# Fitting a nanobody to an Algoriphagus nucleoside-triphosphatase

The target is a nucleoside-triphosphatase from Algoriphagus. The site combines loops, strands and parts of nearby helices, and the binder is a nanobody (VHH).

Target sequence: MGTDKSLRVVILTGEKRAGKTTWLQKHKSDSAGFLSPFILEKRNFLLIPNQIAIPMEELGGSLKVGKYSFSNQSFERVESHVRNQFDEPELIFDEIGPLEFKGEGFAELLRYTLQNYSGKLVIVLRSGIVEEAIETFQLDRFPLTVIDFEQLKNSDETDLNF

Starting binder: QVQLVESGGGLVQAGGSLRLSCVVSGSSLSNGTFGWYRQAPGKQRELVAAIIGDDRPVYVDSVKGRFTISKDNAKKTVYLQMNSLKPEDTADYFCNLSLPGSSEETVWGQGTQVTVSS

In silico complex, binder last:
């Protein structure tokens, strides 16, 4: 019951701006979840597979990672989208980072997903924070694979398996 | 020098359709991100739709399912097909190009007015 979930966790990791989001847009745009591309020089959340862009608000210095506060309707729109996709075989969270380690941003969505989702969860992380993410969200209680984006982009494999 | 010239705006009844065109000179369409923005009176310019390279188009919530962005590389033209128009779509519409690589230049057209009457 509790440990009978078929949830599997894949961490896609790599250097900042190594092209992870671009690769995901090209190869995984038919999957579910969200991506964080730059579109016309602004960061957006991109809801997949629907291809709905949610531009970040232009504002003075609200958040270090380019996100506005969690009272922002943009975060709520992404969370609503993702919560309606739990019957999908794969969810992609691009990107999780230090804001979530503080319990902000998408931290609550991620914890909810870990508790309620039964498919393959792909979490995109910068290199250097993988161990902290595993500890903070206790990801090693699930089947867990860490994929280095540099190796992925140099292969023909488009399936984020372990 | 890259230039963008929009056309196709005008007055249309609610529920109607318009097709906007953006003719690009001085660049190839395959190298950049093209987008349509709009600005209603008294409001800030907002994204409507974009094509990133040759990837699938992206749209904002308010136009998804009604508007279609496309491009014709041979004619160096980017289009915005606008269907099921609403009075809320009334705005100046601008084509935009952002080029990668050695150019950090963002290029805007002069805009074309769309007015949707109820």
């Amino acid at each position: 019951m509790g440990t009978d979930k078929s949830l599997r966790v894949v961490i896609l990791t790599g250097e900042k701006r190594a092209g992870k989001t671009t690769w995901l847009q090209k190869h995984k745009s038919d999957s579910a979840g969200f991506l964080s591309p730059f579109i016309l020089e602004k960061r957006n959340f991109l809801l997949i597979p629907n291809q709905i862009a949610i531009p970040m608000e232009e504002l003075g210095g609200s958040l270090k990672v380019g996100k506005y506060s969690f009272s922002n309707q943009s975060f709520e729109r992404v969370e609503s989208h993702v919560r309606n996709q739990f019957d999908e075989p794969e969810l992609i969270f691009d990107e999780i980072g230090p804001l979530e380690f503080k319990g902000e941003g998408f931290a609550e969505l991620l914890r909810y997903t870990l508790q309620n989702y039964s498919g393959k969860l792909v979490i995109v992380l910068r290199s250097g924070i993988v161990e902290e993410a595993i500890e903070t969200f206790q990801l090693d209680r699930f089947p867990l694979t860490v994929i280095d984006f540099e190796q992925l982009k140099n292969s023909d494999e488009t399936d984020l398996n372990f | 020098q890259v230039q963008l010239v929009e056309s196709g705006g005008g007055l249309v009844q609610a529920g109607g359709s318009l097709r906007l065109s953006c003719v690009v000179s001085g660049s190839s369409l395959s190298n950049g991100t093209f987008g349509w923005y709009r600005q209603a009176p008294g409001k800030q310019r907002e994204l409507v739709a974009a094509i990133i390279g040759d990837d699938r188009p992206v749209y904002v919530d308010s136009v998804k399912g009604r508007f279609t962005i496309s491009k014709d590389n041979a004619k160096k033209t980017v289009y915005l097909q606008m269907n099921s128009l609403k009075p809320e779509d009334t705005a100046d519409y601008f084509c935009n190009l952002s080029l990668p690589g050695s150019s950090e230049e963002t290029v805007w057209g002069q805009g074309t007015q769309v007015t949707v009457s109820s």

All structures here are computer models, and every binding outcome is predicted from them rather than measured. Numbering runs sequentially along each chain, without an antibody scheme.

At the start, binder T33, Y37 and N96 surround target L40, while binder Y59 pairs its backbone with target Q51 and A53. Binder R56 forms a salt bridge with target D30, as binder D61 does with target R77. Each trial makes replacements in the incumbent, the best binder so far, and is judged against it.

## The target loop and the binder's CDRs

Problem 1: Is the N31G/S98R variant likely to gain or lose affinity?

Solution: It is predicted to gain affinity and becomes the incumbent. In CDR3, S98 only grazes target L40, whereas the longer R98 lies against it and hydrogen-bonds to its backbone. Target E41 loses a hydrogen bond with binder T106 but gains a salt bridge with binder R45 and contact with binder W108. CDR1 position 31 makes no lasting contact either way, so arginine is the plausible contributor, though the trial does not isolate it.

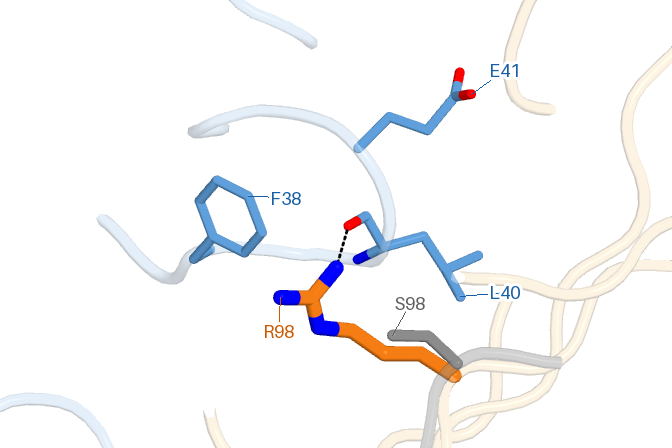
S98R is shown with the old side chain in gray, the new one in orange, and target F38, L40 and E41 in blue. The close-ups each come from a single predicted structure, whose polar contacts are dashed; the text follows the consensus of the predictions, so the two can differ.

Problem 2: Which tag fits the P57A variant: better, worse or tie?

Solution: Worse, by prediction, so P57 stays. Either residue at this CDR2 position merely brushes target Q51, but neighboring binder R56 loses its salt bridge with target D30. Proline restricts the backbone and may help aim that arginine.

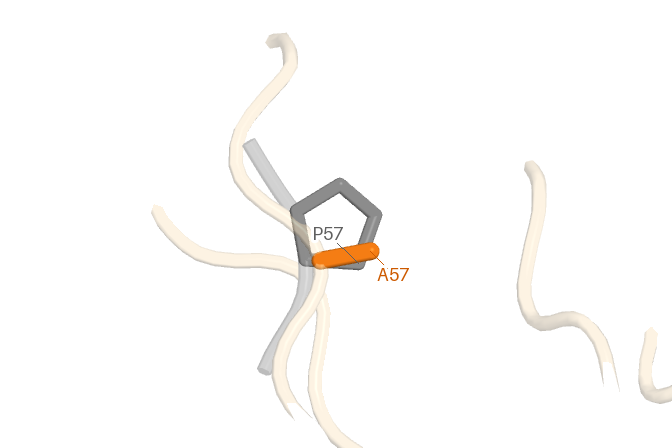
P57A is shown with no target residue near enough to draw.

Problem 3: After A50W/I52M, how well does this binder bind?

Solution: It is predicted to bind far less well, and the incumbent stands. In the incumbent's CDR2, A50 sits at the edge of target I39 and L40, and binder I52 rests against target I39. The variant cannot be placed reliably, so its contacts are unknown. Tryptophan may be too bulky here, although methionine could also contribute.

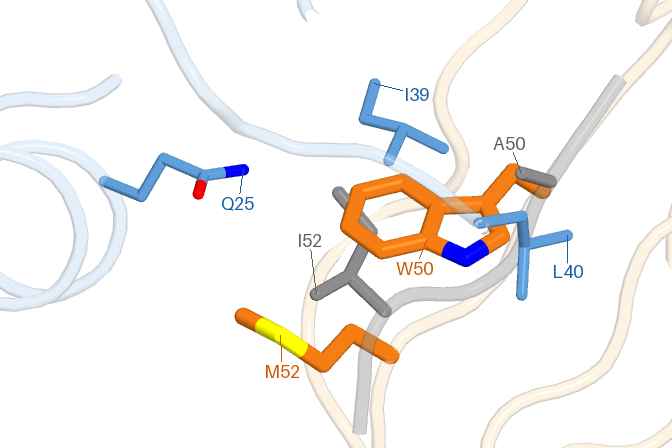
A50W/I52M is shown with target Q25, I39 and L40.

Problem 4: If we introduce F34V/G53P/E104G/T106N, should we expect improvement?

Solution: Yes, improvement is expected, and this becomes the incumbent. In CDR3, N106 hydrogen-bonds to the backbone of target L40, which binder T106 hardly reaches. Binder position 34 still only skims that leucine, and positions 53 and 104 make no lasting contact. Binder D54 now meets target K26, while binder R56 loses its hydrogen bond to target S29 and binder D61 leaves target I52. No single replacement can claim the gain.

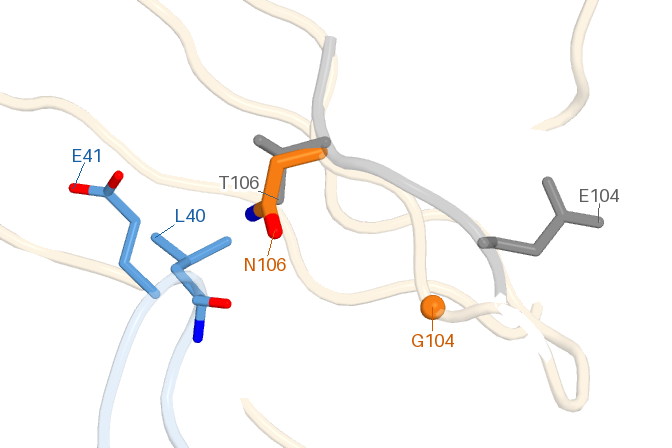
T106N and E104G are shown with target L40 and E41.

Problem 5: Is the P53L/R98K variant likely to gain or lose affinity?

Solution: A large loss is predicted, so neither replacement is kept. Binder R98 lies against target F38 and L40 and bonds to the latter's backbone, but K98 holds no stable contact. The salt bridge from binder R45 to target E41 also disappears. Lysine keeps the charge, so arginine's reach and flat guanidinium group may be what matters. However, binder L53, now grazing target T22, could also disturb CDR2.

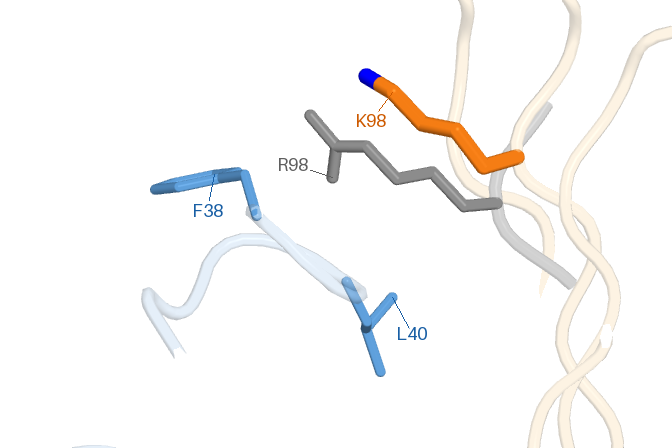
R98K is shown with target F38 and L40.

## CDR2 along the target's helix and strand

Problem 6: Which tag fits the D54N variant: better, worse or tie?

Solution: A predicted tie, so D54 stays. Binder D54 rests against target K26, while N54 scarcely reaches it, and binder R56 regains its hydrogen bond to target S29. The negative charge appears dispensable despite the nearby lysine.

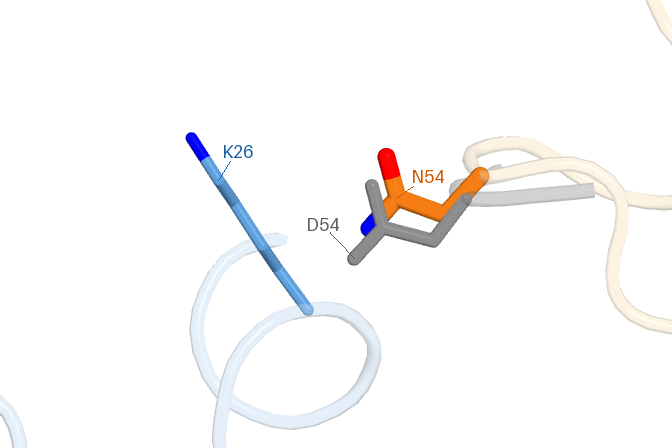
D54N is shown with target K26.

Problem 7: After D54Q/Y59L, how well does this binder bind?

Solution: About as well as before, by prediction, leaving the incumbent in place. Binder Q54 keeps the contact with target K26, and binder L59 keeps the backbone pairing with target Q51 and A53. Those bonds use main-chain atoms, which may explain why the aromatic ring can go.

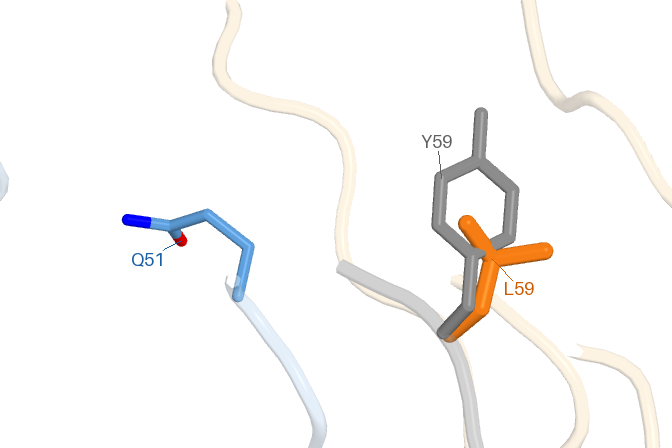
Y59L is shown with target Q51.

Problem 8: If we introduce Y59D, should we expect improvement?

Solution: No, a decline is expected, and Y59 stays. The backbone pairing survives, but binder D54 loses target K26, binder V58 loses target Q51, and binder K64 loses its bond to the backbone of target N50. New contacts from binder R56 and D61 apparently do not compensate. A short, charged side chain may support this stretch less well than tyrosine or leucine.

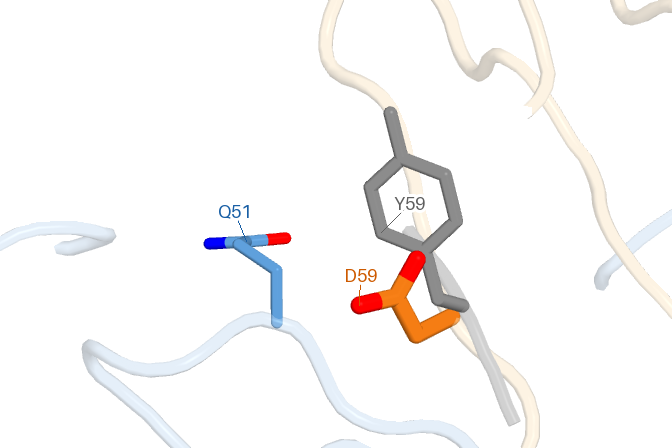
Y59D is shown with target Q51.

Problem 9: Is the P53A/Y59N variant likely to gain or lose affinity?

Solution: It is predicted to lose a great deal, and the incumbent holds. Binder N59 preserves the backbone pairing, and position 53 still has no lasting contact. Farther away, binder Y37 no longer rests on target E41, binder D54 leaves target K26, and binder N106 loses its bond to target L40. Losing proline's rigidity, tyrosine's bulk or both may shift how the binder sits.

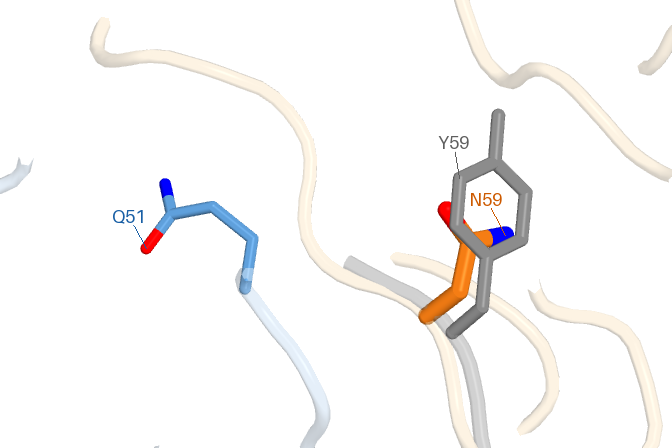
Y59N is shown with target Q51.

## The target loop and its flanks

Problem 10: Which tag fits the N106L variant: better, worse or tie?

Solution: The prediction is a tie, so N106 remains. Leucine gives up the hydrogen bond to the backbone of target L40 and instead nestles against target L40 and E41. The added packing seems to offset the lost bond.

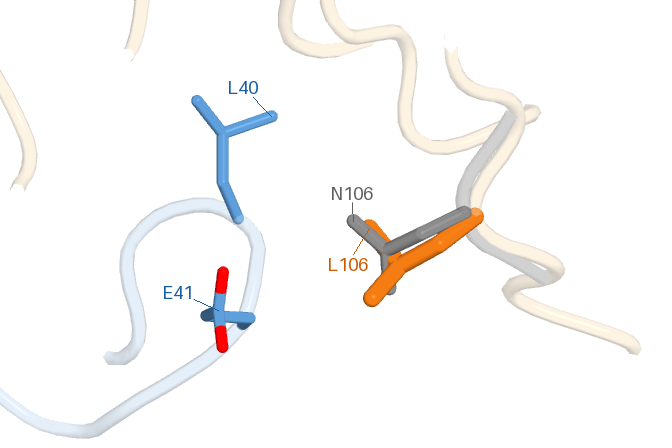
N106L is shown with target L40 and E41.

Problem 11: After V34L/P57A/V58Y/R98S, how well does this binder bind?

Solution: Far less well, by prediction, so the variant is dropped. No dependable model of its complex emerges to explain why. It removes binder R98 from target F38 and L40, repeats the unfavorable P57A, and puts a large ring where binder V58 fits against target L46, Q51 and A53. Any of these could matter, as could V34L.

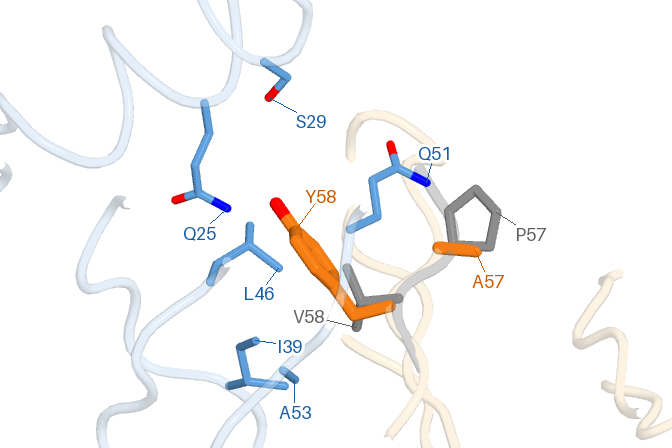
V58Y and P57A, laid onto the earlier design's pose, are shown with target residues including I39, L46, Q51 and A53.

Problem 12: If we introduce T33Q, should we expect improvement?

Solution: Yes, improvement is expected, and the variant becomes the incumbent. In CDR1, T33 leans on target L40, whereas Q33 hydrogen-bonds to the backbone of target F38 and L40. Glutamine reaches farther, and its amide can both donate and accept hydrogen bonds, which likely suits this exposed backbone. Binder A50, V58 and D61 also settle against target L40, I39 and R77, respectively.

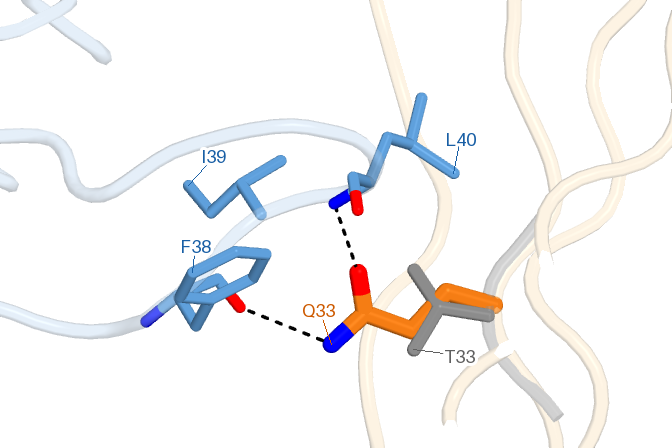
T33Q is shown with target F38, I39 and L40.

Problem 13: Is the G35N/V58T/Y59F/N96T variant likely to gain or lose affinity?

Solution: A large loss is predicted, and nothing is carried forward. In the incumbent, G35 and N96 border target L40, V58 meets target I39, L46 and Q51, and Y59 pairs with the target strand. The variant's placement is too uncertain to read contacts from. Crowding at binder position 35 or added polarity at 58 are possible causes.

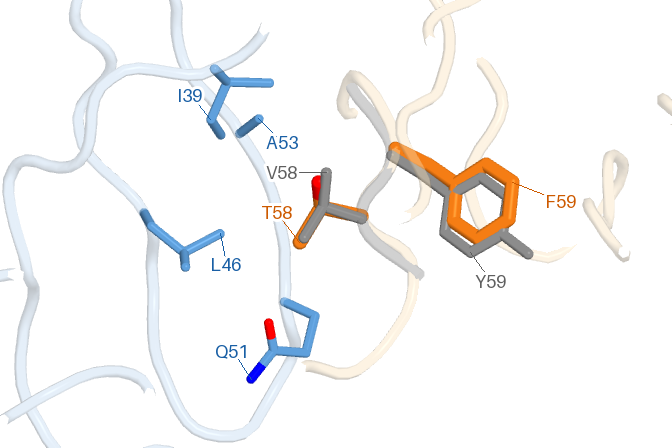
V58T and Y59F, laid onto the earlier design's pose, are shown with target I39, L46, Q51 and A53.

Problem 14: Which tag fits the L29I/Q33E/V34M/D54L variant: better, worse or tie?

Solution: Worse by a wide predicted margin, so the incumbent stays. Binder E33 keeps the bond to the backbone of target L40 but loses the one to target F38, consistent with charged glutamate lacking a side-chain donor. Target E41 loses binder Y37 and R45, pairing with binder R98 instead. Binder L54 sits more closely on target K26, while contacts at positions 29 and 34 hardly change. Q33E is a reasonable suspect, but it is not tested alone.

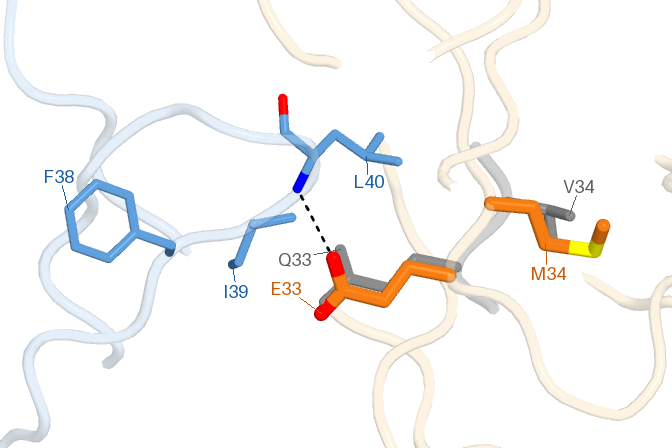
Q33E and V34M are shown with target F38, I39 and L40.

Problem 15: If we introduce L29I/R56I/P57A/G101D, should we expect improvement?

Solution: No, no meaningful change is expected, and the incumbent remains. Binder R56 touches target S29 and forms a salt bridge with target D30, whereas I56 lies against target Q25 and Q51. Binder positions 29 and 101 make no lasting contact. P57A is tolerated here, perhaps because there is no longer an arginine for proline to aim.

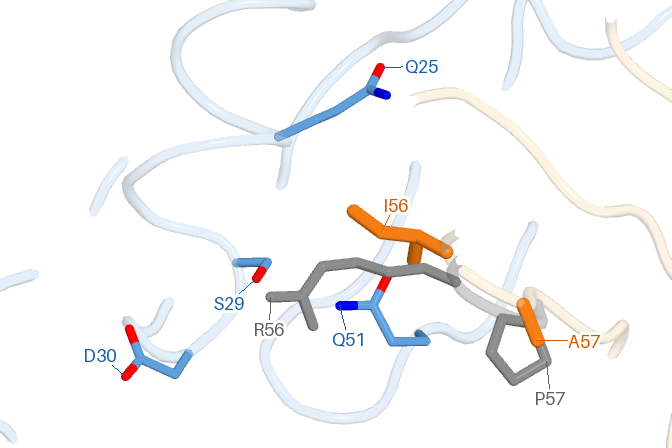
R56I and P57A are shown with target Q25, S29, D30 and Q51.

## The whole interface

The best design comes from trial 12. It carries N31G/T33Q/F34V/G53P/S98R/E104G/T106N and is predicted to bind far better than the start, with a confidently modeled interface.

Final binder: QVQLVESGGGLVQAGGSLRLSCVVSGSSLSGGQVGWYRQAPGKQRELVAAIIPDDRPVYVDSVKGRFTISKDNAKKTVYLQMNSLKPEDTADYFCNLRLPGSSGENVWGQGTQVTVSS

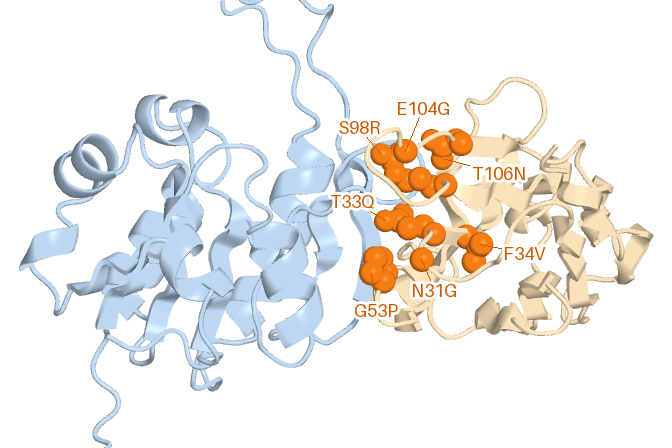
The final complex shows the target in pale blue and the binder in pale orange, with side chains that differ from the start as orange spheres.

The predictions favor a binder that surrounds the target's F38 to E41 loop and hydrogen-bonds to its backbone. Glutamine at binder position 33 has the clearest support, and arginine at 98 is favored in combined replacements. Position 106 accepts asparagine or leucine, while framework Y37, R45 and W108 hold target E41.

Along the target strand, the favored binder keeps a compact, hydrophobic V58 and backbone pairing at 59, where tyrosine or leucine appears suitable. Binder position 54 tolerates aspartate, asparagine or glutamine, and P57 is preferred while R56 is present.

The predictions disfavor aspartate at binder position 59. On the less certain evidence of combined replacements, they also discourage asparagine there, glutamate at 33, lysine or serine at 98, removing P53, and adding bulk at 35, 50 or 58.